Engineer: This site sets nonpolar side chains among polar groups and exposed loop backbone, so a binder has to cover the former while leaving the latter with water or a hydrogen-bond partner. The target is a ubiquitin-like domain-containing protein from Stramenopiles, and the binder is a nanobody, numbered sequentially rather than by an antibody scheme.

Target sequence: MQNHSQLRSTMSDETPNDAANAGGEKKAEAITIRVKDQSGEETFFKVKPNTKMEKIFSAYAQRKGVPVSALRFLLDGTRISGDQTPKMLELEDQDQIDCALEQVGGF

Starting nanobody: QLQLVESGGGLVQAGGSLRLSCTASGSANIMGWFRQGPGKEREFVAYIFTRAGSTYYADSVKGRFTISRDNAKNTLYLQMNSLKSEDTAVYYCAALYFDNGKLNNVWGKGTRVTVSS

A model of the two together, with the target as the first chain:
Amino acid sequence: MQNHSQLRSTMSDETPNDAANAGGEKKAEAITIRVKDQSGEETFFKVKPNTKMEKIFSAYAQRKGVPVSALRFLLDGTRISGDQTPKMLELEDQDQIDCALEQVGGF
Amino acid sequence: QLQLVESGGGLVQAGGSLRLSCTASGSANIMGWFRQGPGKEREFVAYIFTRAGSTYYADSVKGRFTISRDNAKNTLYLQMNSLKSEDTAVYYCAALYFDNGKLNNVWGKGTRVTVSS
């Protein structure tokens, strides 16, 4: 079955690669984060290490057609917050974040 | 307020198939099926993101049940194949929808499925 998440240009336009370099070093390298839902579908985000995760979560929720509050995001089974960054979470290129439904009224 | 009406329940022999329907009075962001067996707590069966089409299934039904939706009719389906006696339950349609800045949930009244040996 073909679906739109398999297109060559996945999500790269929703997360700009322009996070400012800190300390005058070389340009910060963007990394690719894989967000995998419970069906196994993956969505890719290219982000700089100091980008707030909220940017990724909001873009992902918009793709799913739900408010971000309907979703929870997990790294290795541990819930993560939109206030965190890839650097704080020690994420590396191609690392996976799992997405699940938030618990609302027994749902 | 969004309303959900289930149908399609009935008596079926083990190994058989049944398709449940749930007609919604409007749009929802996420729709799903839950069930409650005799003497048991209500448990998750499957859900679907109505815009994206992504689905998720409880382990106990993977490979046997298929959730789907007809967006034009606001109708959610559950195709249940290879039914077992432990699938006997009241099946509830449920939906999550965003209204007034808040995520709300709503449940149907349920439709009974009885799987006989």
């Amino acid at each position: 079955m073909q679906n739109h998440s398999q297109l060559r240009s996945t999500m790269s336009d929703e997360t700009p690669n322009d996070a400012a370099n800190a300390g005058g070093e070389k340009k910060a390298e963007a990394i690719t984060i894989r967000v995998k839902d419970q069906s196994g579908e993956e969505t890719f985000f290219k982000v700089k290490p100091n980008t707030k995760m909220e940017k990724i979560f909001s873009a992902y929720a918009q793709r799913k057609g739900v408010p971000v509050s309907a979703l929870r995001f997990l790294l290795d089974g541990t819930r993560i917050s939109g206030d965190q960054t890839p650097k704080m979470l020690e994420l590396e290129d191609q690392d996976q974040i799992d997405c699940a439904l938030e618990q609302v009224g027994g749902f | 307020q969004l309303q959900l009406v289930e149908s399609g329940g009935g008596l079926v022999q083990a190994g058989g198939s049944l398709r449940l329907s749930c007609t919604a009075s409007g749009s929802a962001n996420i729709m799903g099926w839950f069930r409650q067996g005799p003497g048991k707590e209500r448990e998750f069966v499957a859900y679907i993101f109505t815009r994206a089409g992504s689905t998720y299934y409880a382990d106990s039904v993977k490979g046997r049940f298929t959730i789907s939706r007809d967006n034009a009719k606001n109708t959610l389906y559950l195709q249940m194949n290879s039914l077992k006696s432990e699938d006997t339950a009241v099946y509830y349609c449920a939906a999550l929808y965003f209204d007034n800045g808040k995520l709300n949930n709503v449940w149907g009244k349920g439709t009974r499925v009885t799987v006989s040996s």

Analyst: Every structure and binding effect here is a computed prediction, with no measurement behind it. Each candidate is built on the best design so far, the template, and compared with it.

Engineer: Take I30M with Y56H. Binder I30 packs against target V66, L101 and F107, and binder Y56 against target Q38.

Analyst: The predicted effect is negative. The candidate has no reliable pose, so its contacts are unknown, and neither replacement can be blamed separately.

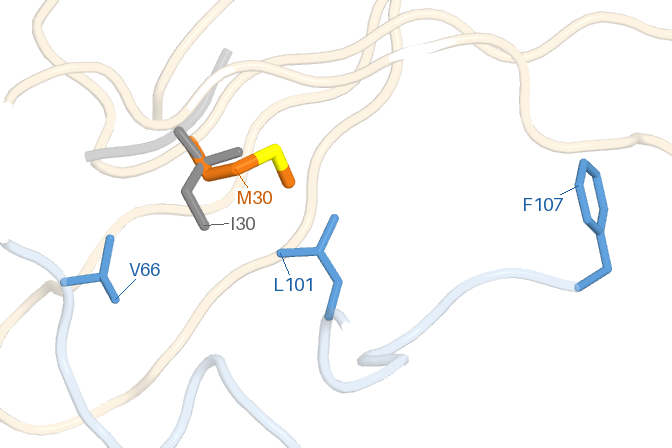
Binder I30M beside target V66, L101 and F107, with the old side chain gray, the new one orange and target residues blue. The close-ups each come from a single predicted structure, whose polar contacts are dashed; the text goes by what most predictions agree on, which may be fewer bonds.

Engineer: What about G32M? That binder glycine only grazes target F107.

Analyst: It has a negative predicted effect, and the binder's placement becomes uncertain. Glycine has no side chain, so there may be too little room here for methionine.

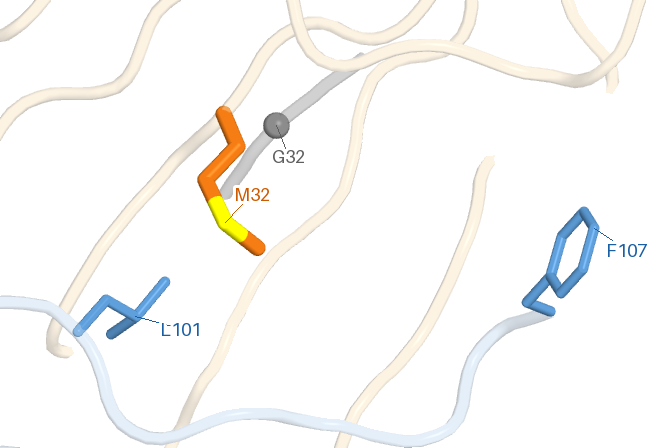
Binder G32M near target L101 and F107.

Engineer: And L96Q with L103I? Binder L96 lies against target V104 and F107, and binder L103 against target A70.

Analyst: The predicted effect is about neutral, so the template stays. Q96 keeps only target F107, I103 shifts to target V104, and binder F98 picks up target V66. The gains and losses may cancel.

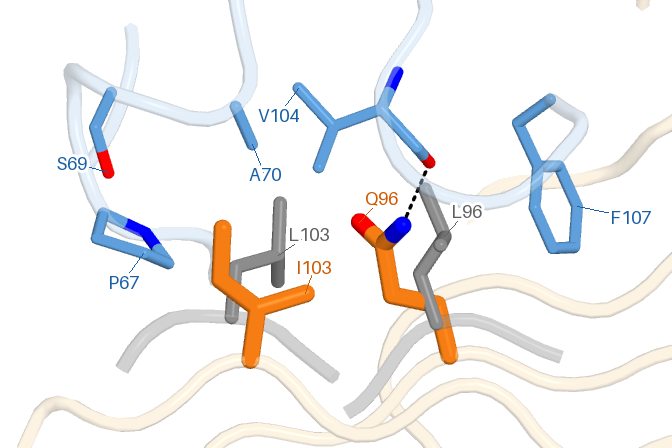
Binder L96Q and L103I with target A70, V104 and F107.

Engineer: Binder S54 hydrogen-bonds to target E41 and K64. What does S54K do?

Analyst: Its predicted effect is negative, with no dependable pose. Lysine could in principle pair with E41, but it is much longer than serine and may bring a repelling charge close to K64.

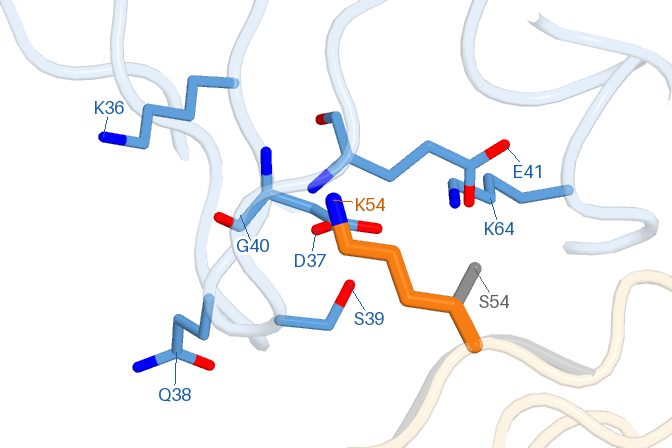
Binder S54K laid onto the template's pose, near target E41 and K64.

Engineer: How does I30W fare, at the binder's contact with target V66, L101 and F107?

Analyst: The effect is predicted to be negative, and no clear binding mode emerges. Tryptophan is largely nonpolar too, so size or shape is the likely difficulty.

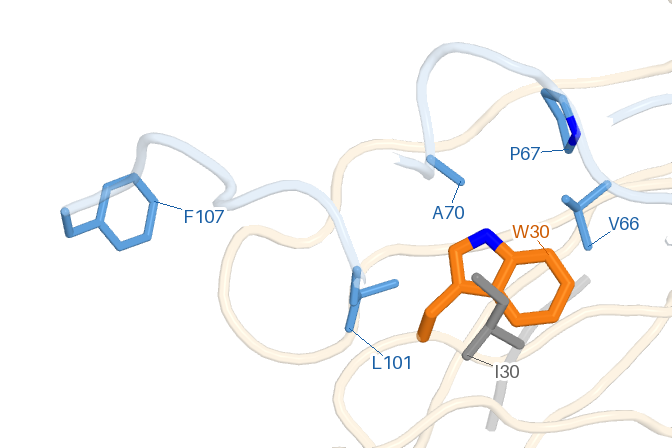
Binder I30W among target V66, L101 and F107.

Engineer: Binder N105 hydrogen-bonds to the backbone of target G105. What follows from N105A?

Analyst: A large positive predicted effect, and this candidate becomes the template. A105 packs against target V104 and G105. The asparagine's hydrogen bond is gone, as is one from binder N29 to the backbone of target G65. A methyl group probably fits against the target's tail better than an amide, which is costly to remove from water.

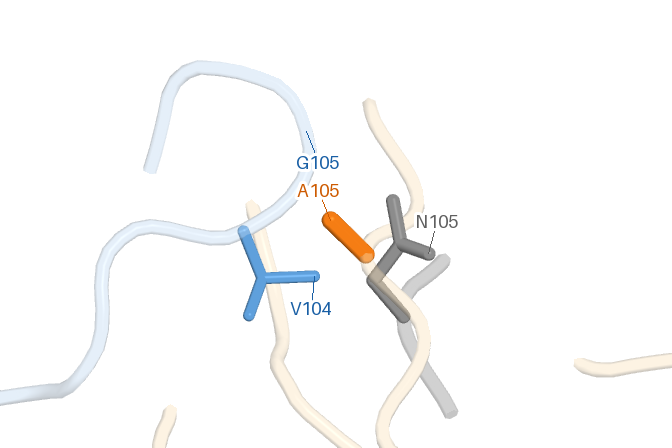
Binder N105A beside target V104 and G105.

Engineer: Consider Y56H alone. Binder Y56 now rests on target Q38 and S39.

Analyst: The predicted effect is negative. H56 still packs against both and adds hydrogen bonds to their backbone, so the contacts offer no ready explanation. Perhaps those bonds merely replace ones to water, while the smaller ring covers less surface.

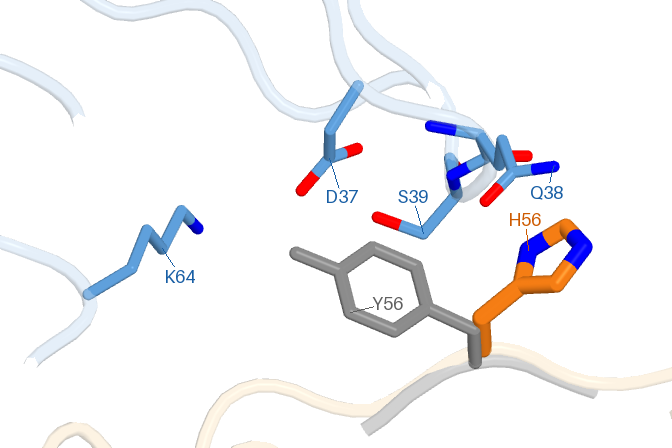
Binder Y56H beside target Q38 and S39.

Engineer: What happens with A94I, where the binder's alanine touches target F107?

Analyst: The predicted effect is strongly negative, and the binder cannot be placed reliably. I infer that alanine leaves room for the F107 ring, and that isoleucine would occupy it.

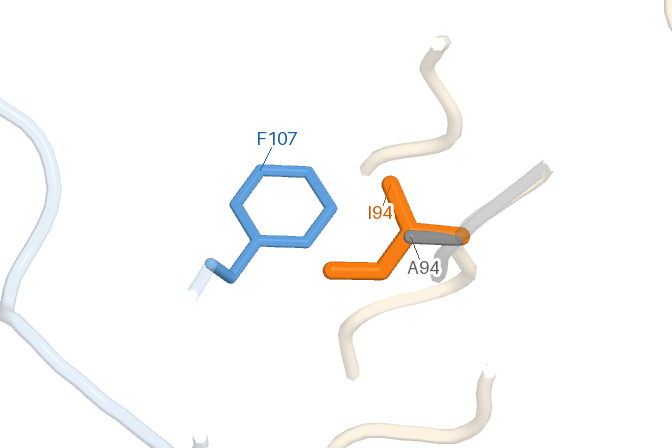
Binder A94I laid onto the template's pose, beside target F107.

Engineer: Suppose I30Y comes with Y56R. Binder I30 contacts target V66, L101 and F107, while binder Y56 covers target Q38 and S39.

Analyst: Together they have a large negative predicted effect and give no trustworthy pose. Tyrosine may crowd the nonpolar patch, and arginine may cover the loop less well than a ring, but their shares cannot be separated.

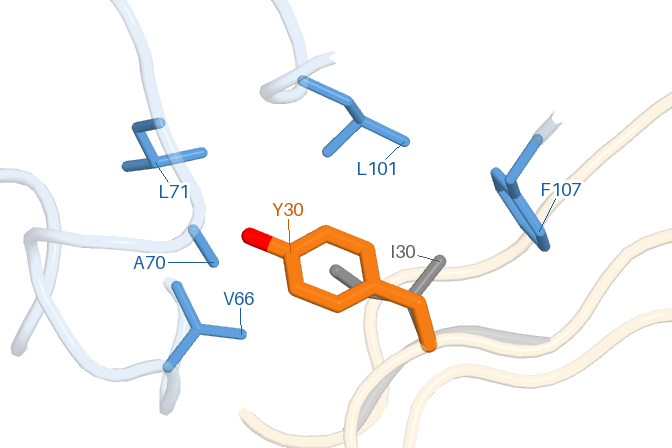
Binder I30Y laid onto the template's pose, among target V66, L101 and F107.

Engineer: Binder N104 only brushes target V104. What about N104Q?

Analyst: The predicted effect is positive, and N104Q joins N105A in the template. Q104 still hardly reaches V104, though binder F98 gains packing against target S69. A small adjustment of the binder's loop is possible, but the contacts at 104 do not explain the gain.

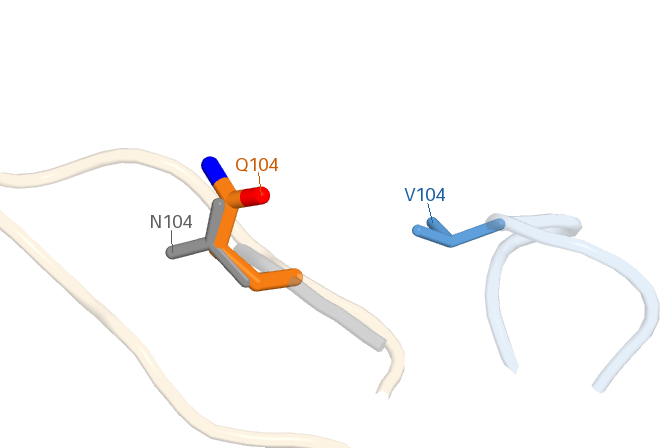
Binder N104Q near target V104.

Engineer: And A105V, with the binder's alanine sitting against target V104 and G105?

Analyst: That has a strongly negative predicted effect. V105 keeps those contacts and reaches target F107, as does binder W107. However, binder Y47 loses target F107, and binder F98 loses target S69. The branched side chain seems to shift the target's tail at the expense of packing elsewhere.

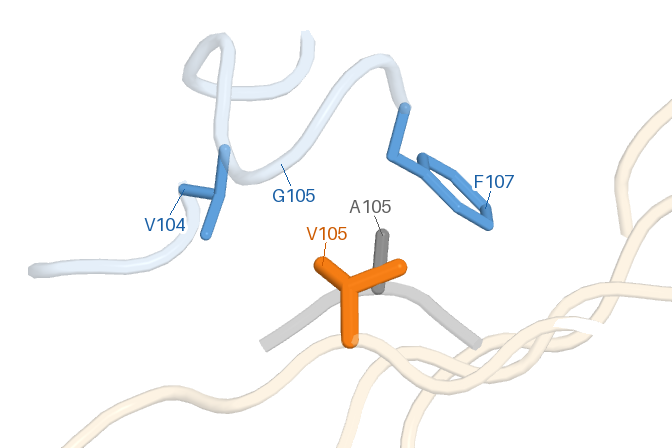
Binder A105V with target V104, G105 and F107.

Engineer: Take F98L with G101I. Binder F98 lies across target P67, S69 and A70, and binder G101 has no consistent partner on the target.

Analyst: For the pair, the predicted effect is negative. L98 retains only P67, which binder N29 now also contacts, and I101 finds no lasting contact. Reduced coverage could be responsible, or the loss of glycine's flexibility.

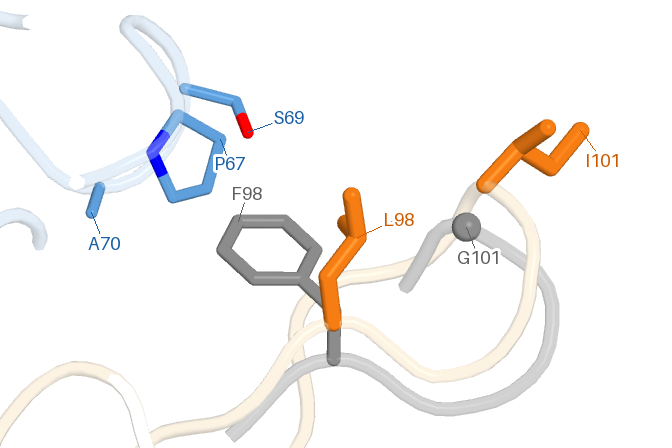
Binder F98L and G101I with target P67, S69 and A70.

Engineer: What does F98H do alone, at that same contact with target P67, S69 and A70?

Analyst: Its predicted effect is large and negative. H98 keeps P67 and hydrogen-bonds to S69, but gives up A70. Binder N29 gains target P67, while binder Y47 loses target F107. In this template, the new bond apparently fails to offset disturbed packing that extends beyond the replaced residue.

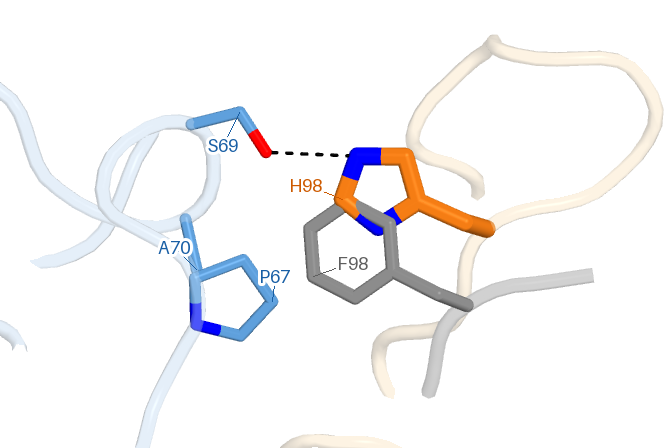
Binder F98H beside target P67, S69 and A70.

Engineer: How about R51G with A105S? Binder R51 leans on target G65, and binder A105 on target V104 and G105.

Analyst: The effect is predicted to be strongly negative. G51 has no stable hold on the target, and S105 touches only V104. Contact thins in separate places, and either loss could account for the result.

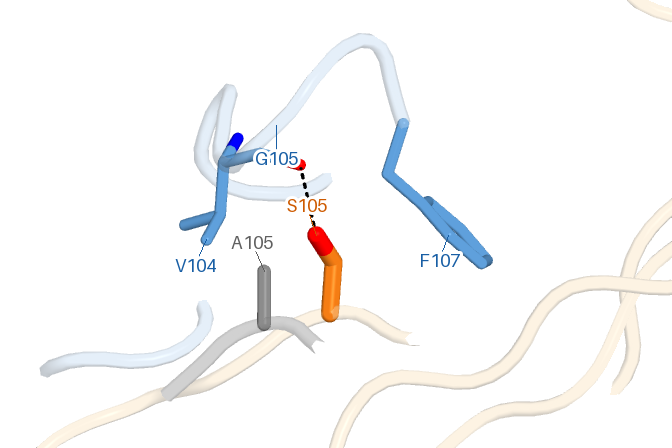
Binder A105S with target V104, G105 and F107.

Engineer: In the current template, binder S54 hydrogen-bonds to target K64. What comes of S54T?

Analyst: A negative predicted effect. T54 loses that bond and only skims target E41 and K64. Threonine retains a hydroxyl, but its extra methyl may prevent it from pointing the same way.

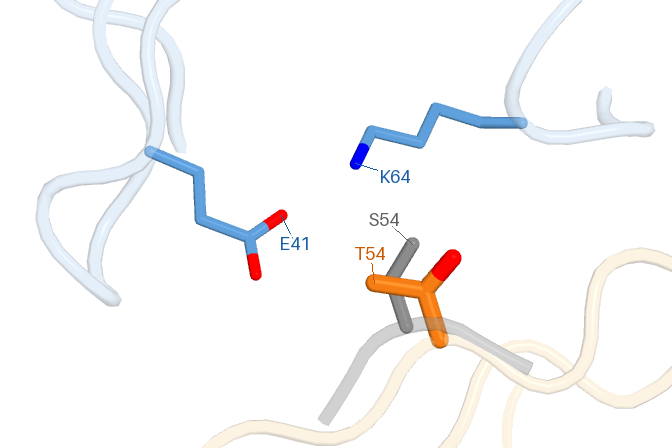
Binder S54T near target E41 and K64.

Engineer: Consider Y47I with L96W. Binder Y47 hydrogen-bonds to target Q38 and packs against Q38, L101 and F107. Binder L96 also meets target F107.

Analyst: The predicted effect is strongly negative, without a credible pose. Isoleucine cannot supply tyrosine's hydrogen bond, and tryptophan may crowd F107. Either or both could matter.

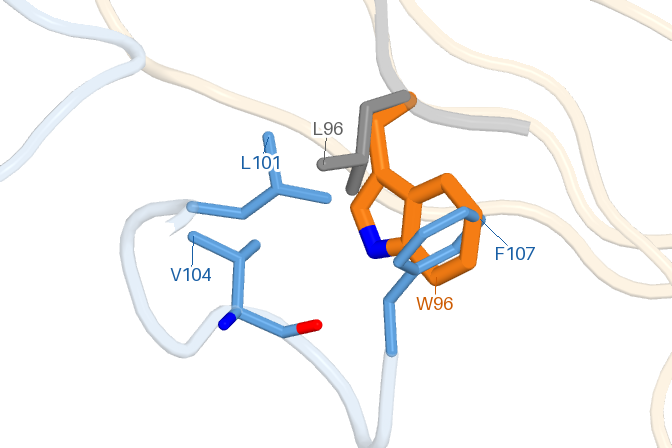
Binder L96W laid onto the template's pose, near target L101, V104 and F107.

Engineer: And Y47T with R51H? These alter the binder tyrosine spanning target Q38, L101 and F107, and the binder arginine on target G65.

Analyst: They have a large negative predicted effect and leave the binding mode unresolved. Threonine is probably too short to span those residues, although the histidine may contribute too.

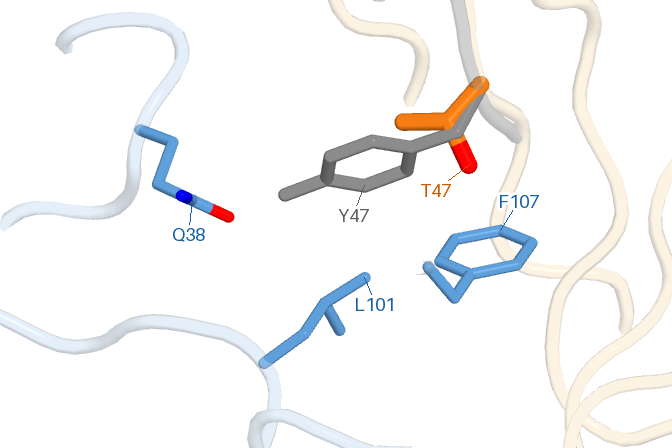
Binder Y47T laid onto the template's pose, near target Q38, L101 and F107.

Engineer: What if Y47I is paired with S54K? Binder Y47 contacts target Q38, L101 and F107, and binder S54 bonds to target K64.

Analyst: Here the predicted effect is strongly negative, and the pose is too uncertain to read. S54K was unfavorable alone on an earlier template, and removing the tyrosine plausibly adds to the cost.

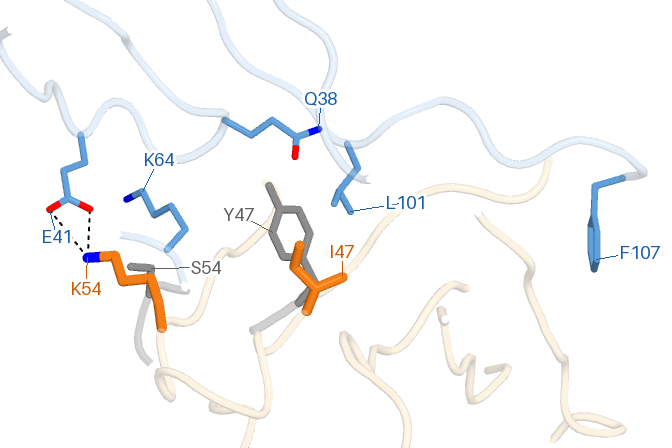
Binder Y47I and S54K with target Q38, E41, K64, L101 and F107.

Engineer: Take N29Y with F98E. Binder N29 makes only glancing contact with target G65, V66 and P67, while binder F98 covers target P67, S69 and A70.

Analyst: The predicted effect is positive, and both replacements enter the template. Y29 packs against target V66 and P67, while E98 has no persistent target contact. The tyrosine may take over covering P67, leaving glutamate free to face water, but neither replacement is tested alone.

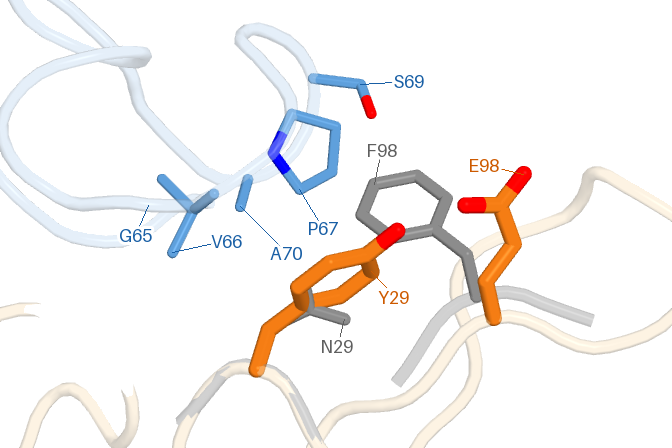
Binder N29Y and F98E with target G65, V66, P67, S69 and A70.

Engineer: Which design is best overall?

Analyst: The one carrying N29Y, F98E, N104Q and N105A. Relative to the start, the predicted effect is large and positive, and its interface is modelled with confidence.

Its sequence: QLQLVESGGGLVQAGGSLRLSCTASGSAYIMGWFRQGPGKEREFVAYIFTRAGSTYYADSVKGRFTISRDNAKNTLYLQMNSLKSEDTAVYYCAALYEDNGKLQAVWGKGTRVTVSS

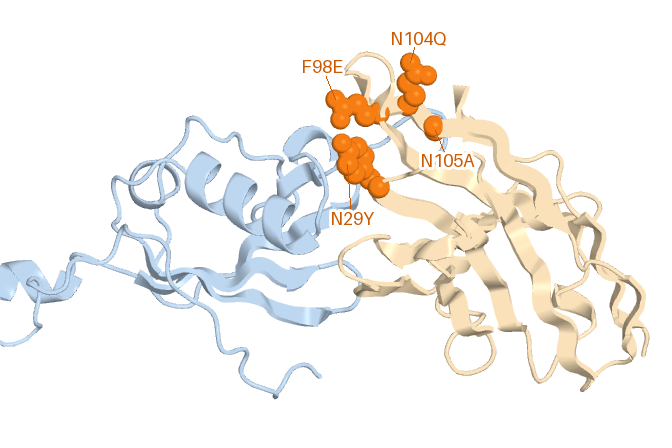
The final complex, with the target pale blue, the binder pale orange and the side chains of N29Y, F98E, N104Q and N105A as orange spheres.

Engineer: What does this target want from a binder?

Analyst: The predictions favor closely fitted nonpolar packing. Binder I30, F34, Y47, A94, L96 and W107 surround target F107, while binder F49 covers target K64, V66, L71 and L101. Among the residues compared, they prefer isoleucine at binder position 30, glycine at 32, and alanine at 94 and 105. Glutamine is favored at binder 104, for unclear reasons.

Around that core, they favor binder tyrosines at 47 and 56 against target Q38, serine at 54 bonding to target K64, and possibly arginine at 51 on target G65, though 47 and 51 change only in paired replacements. Target P67 appears to suit an aromatic partner, either binder F98 or, better, Y29 accompanied by E98.

They disfavor extra bulk around target F107, anything larger than serine tried at binder 54, and removing the binder's Y47 ring. An added contact is not enough either: binder H56 and H98 gain hydrogen bonds, and V105 gains packing, yet each has a negative predicted effect.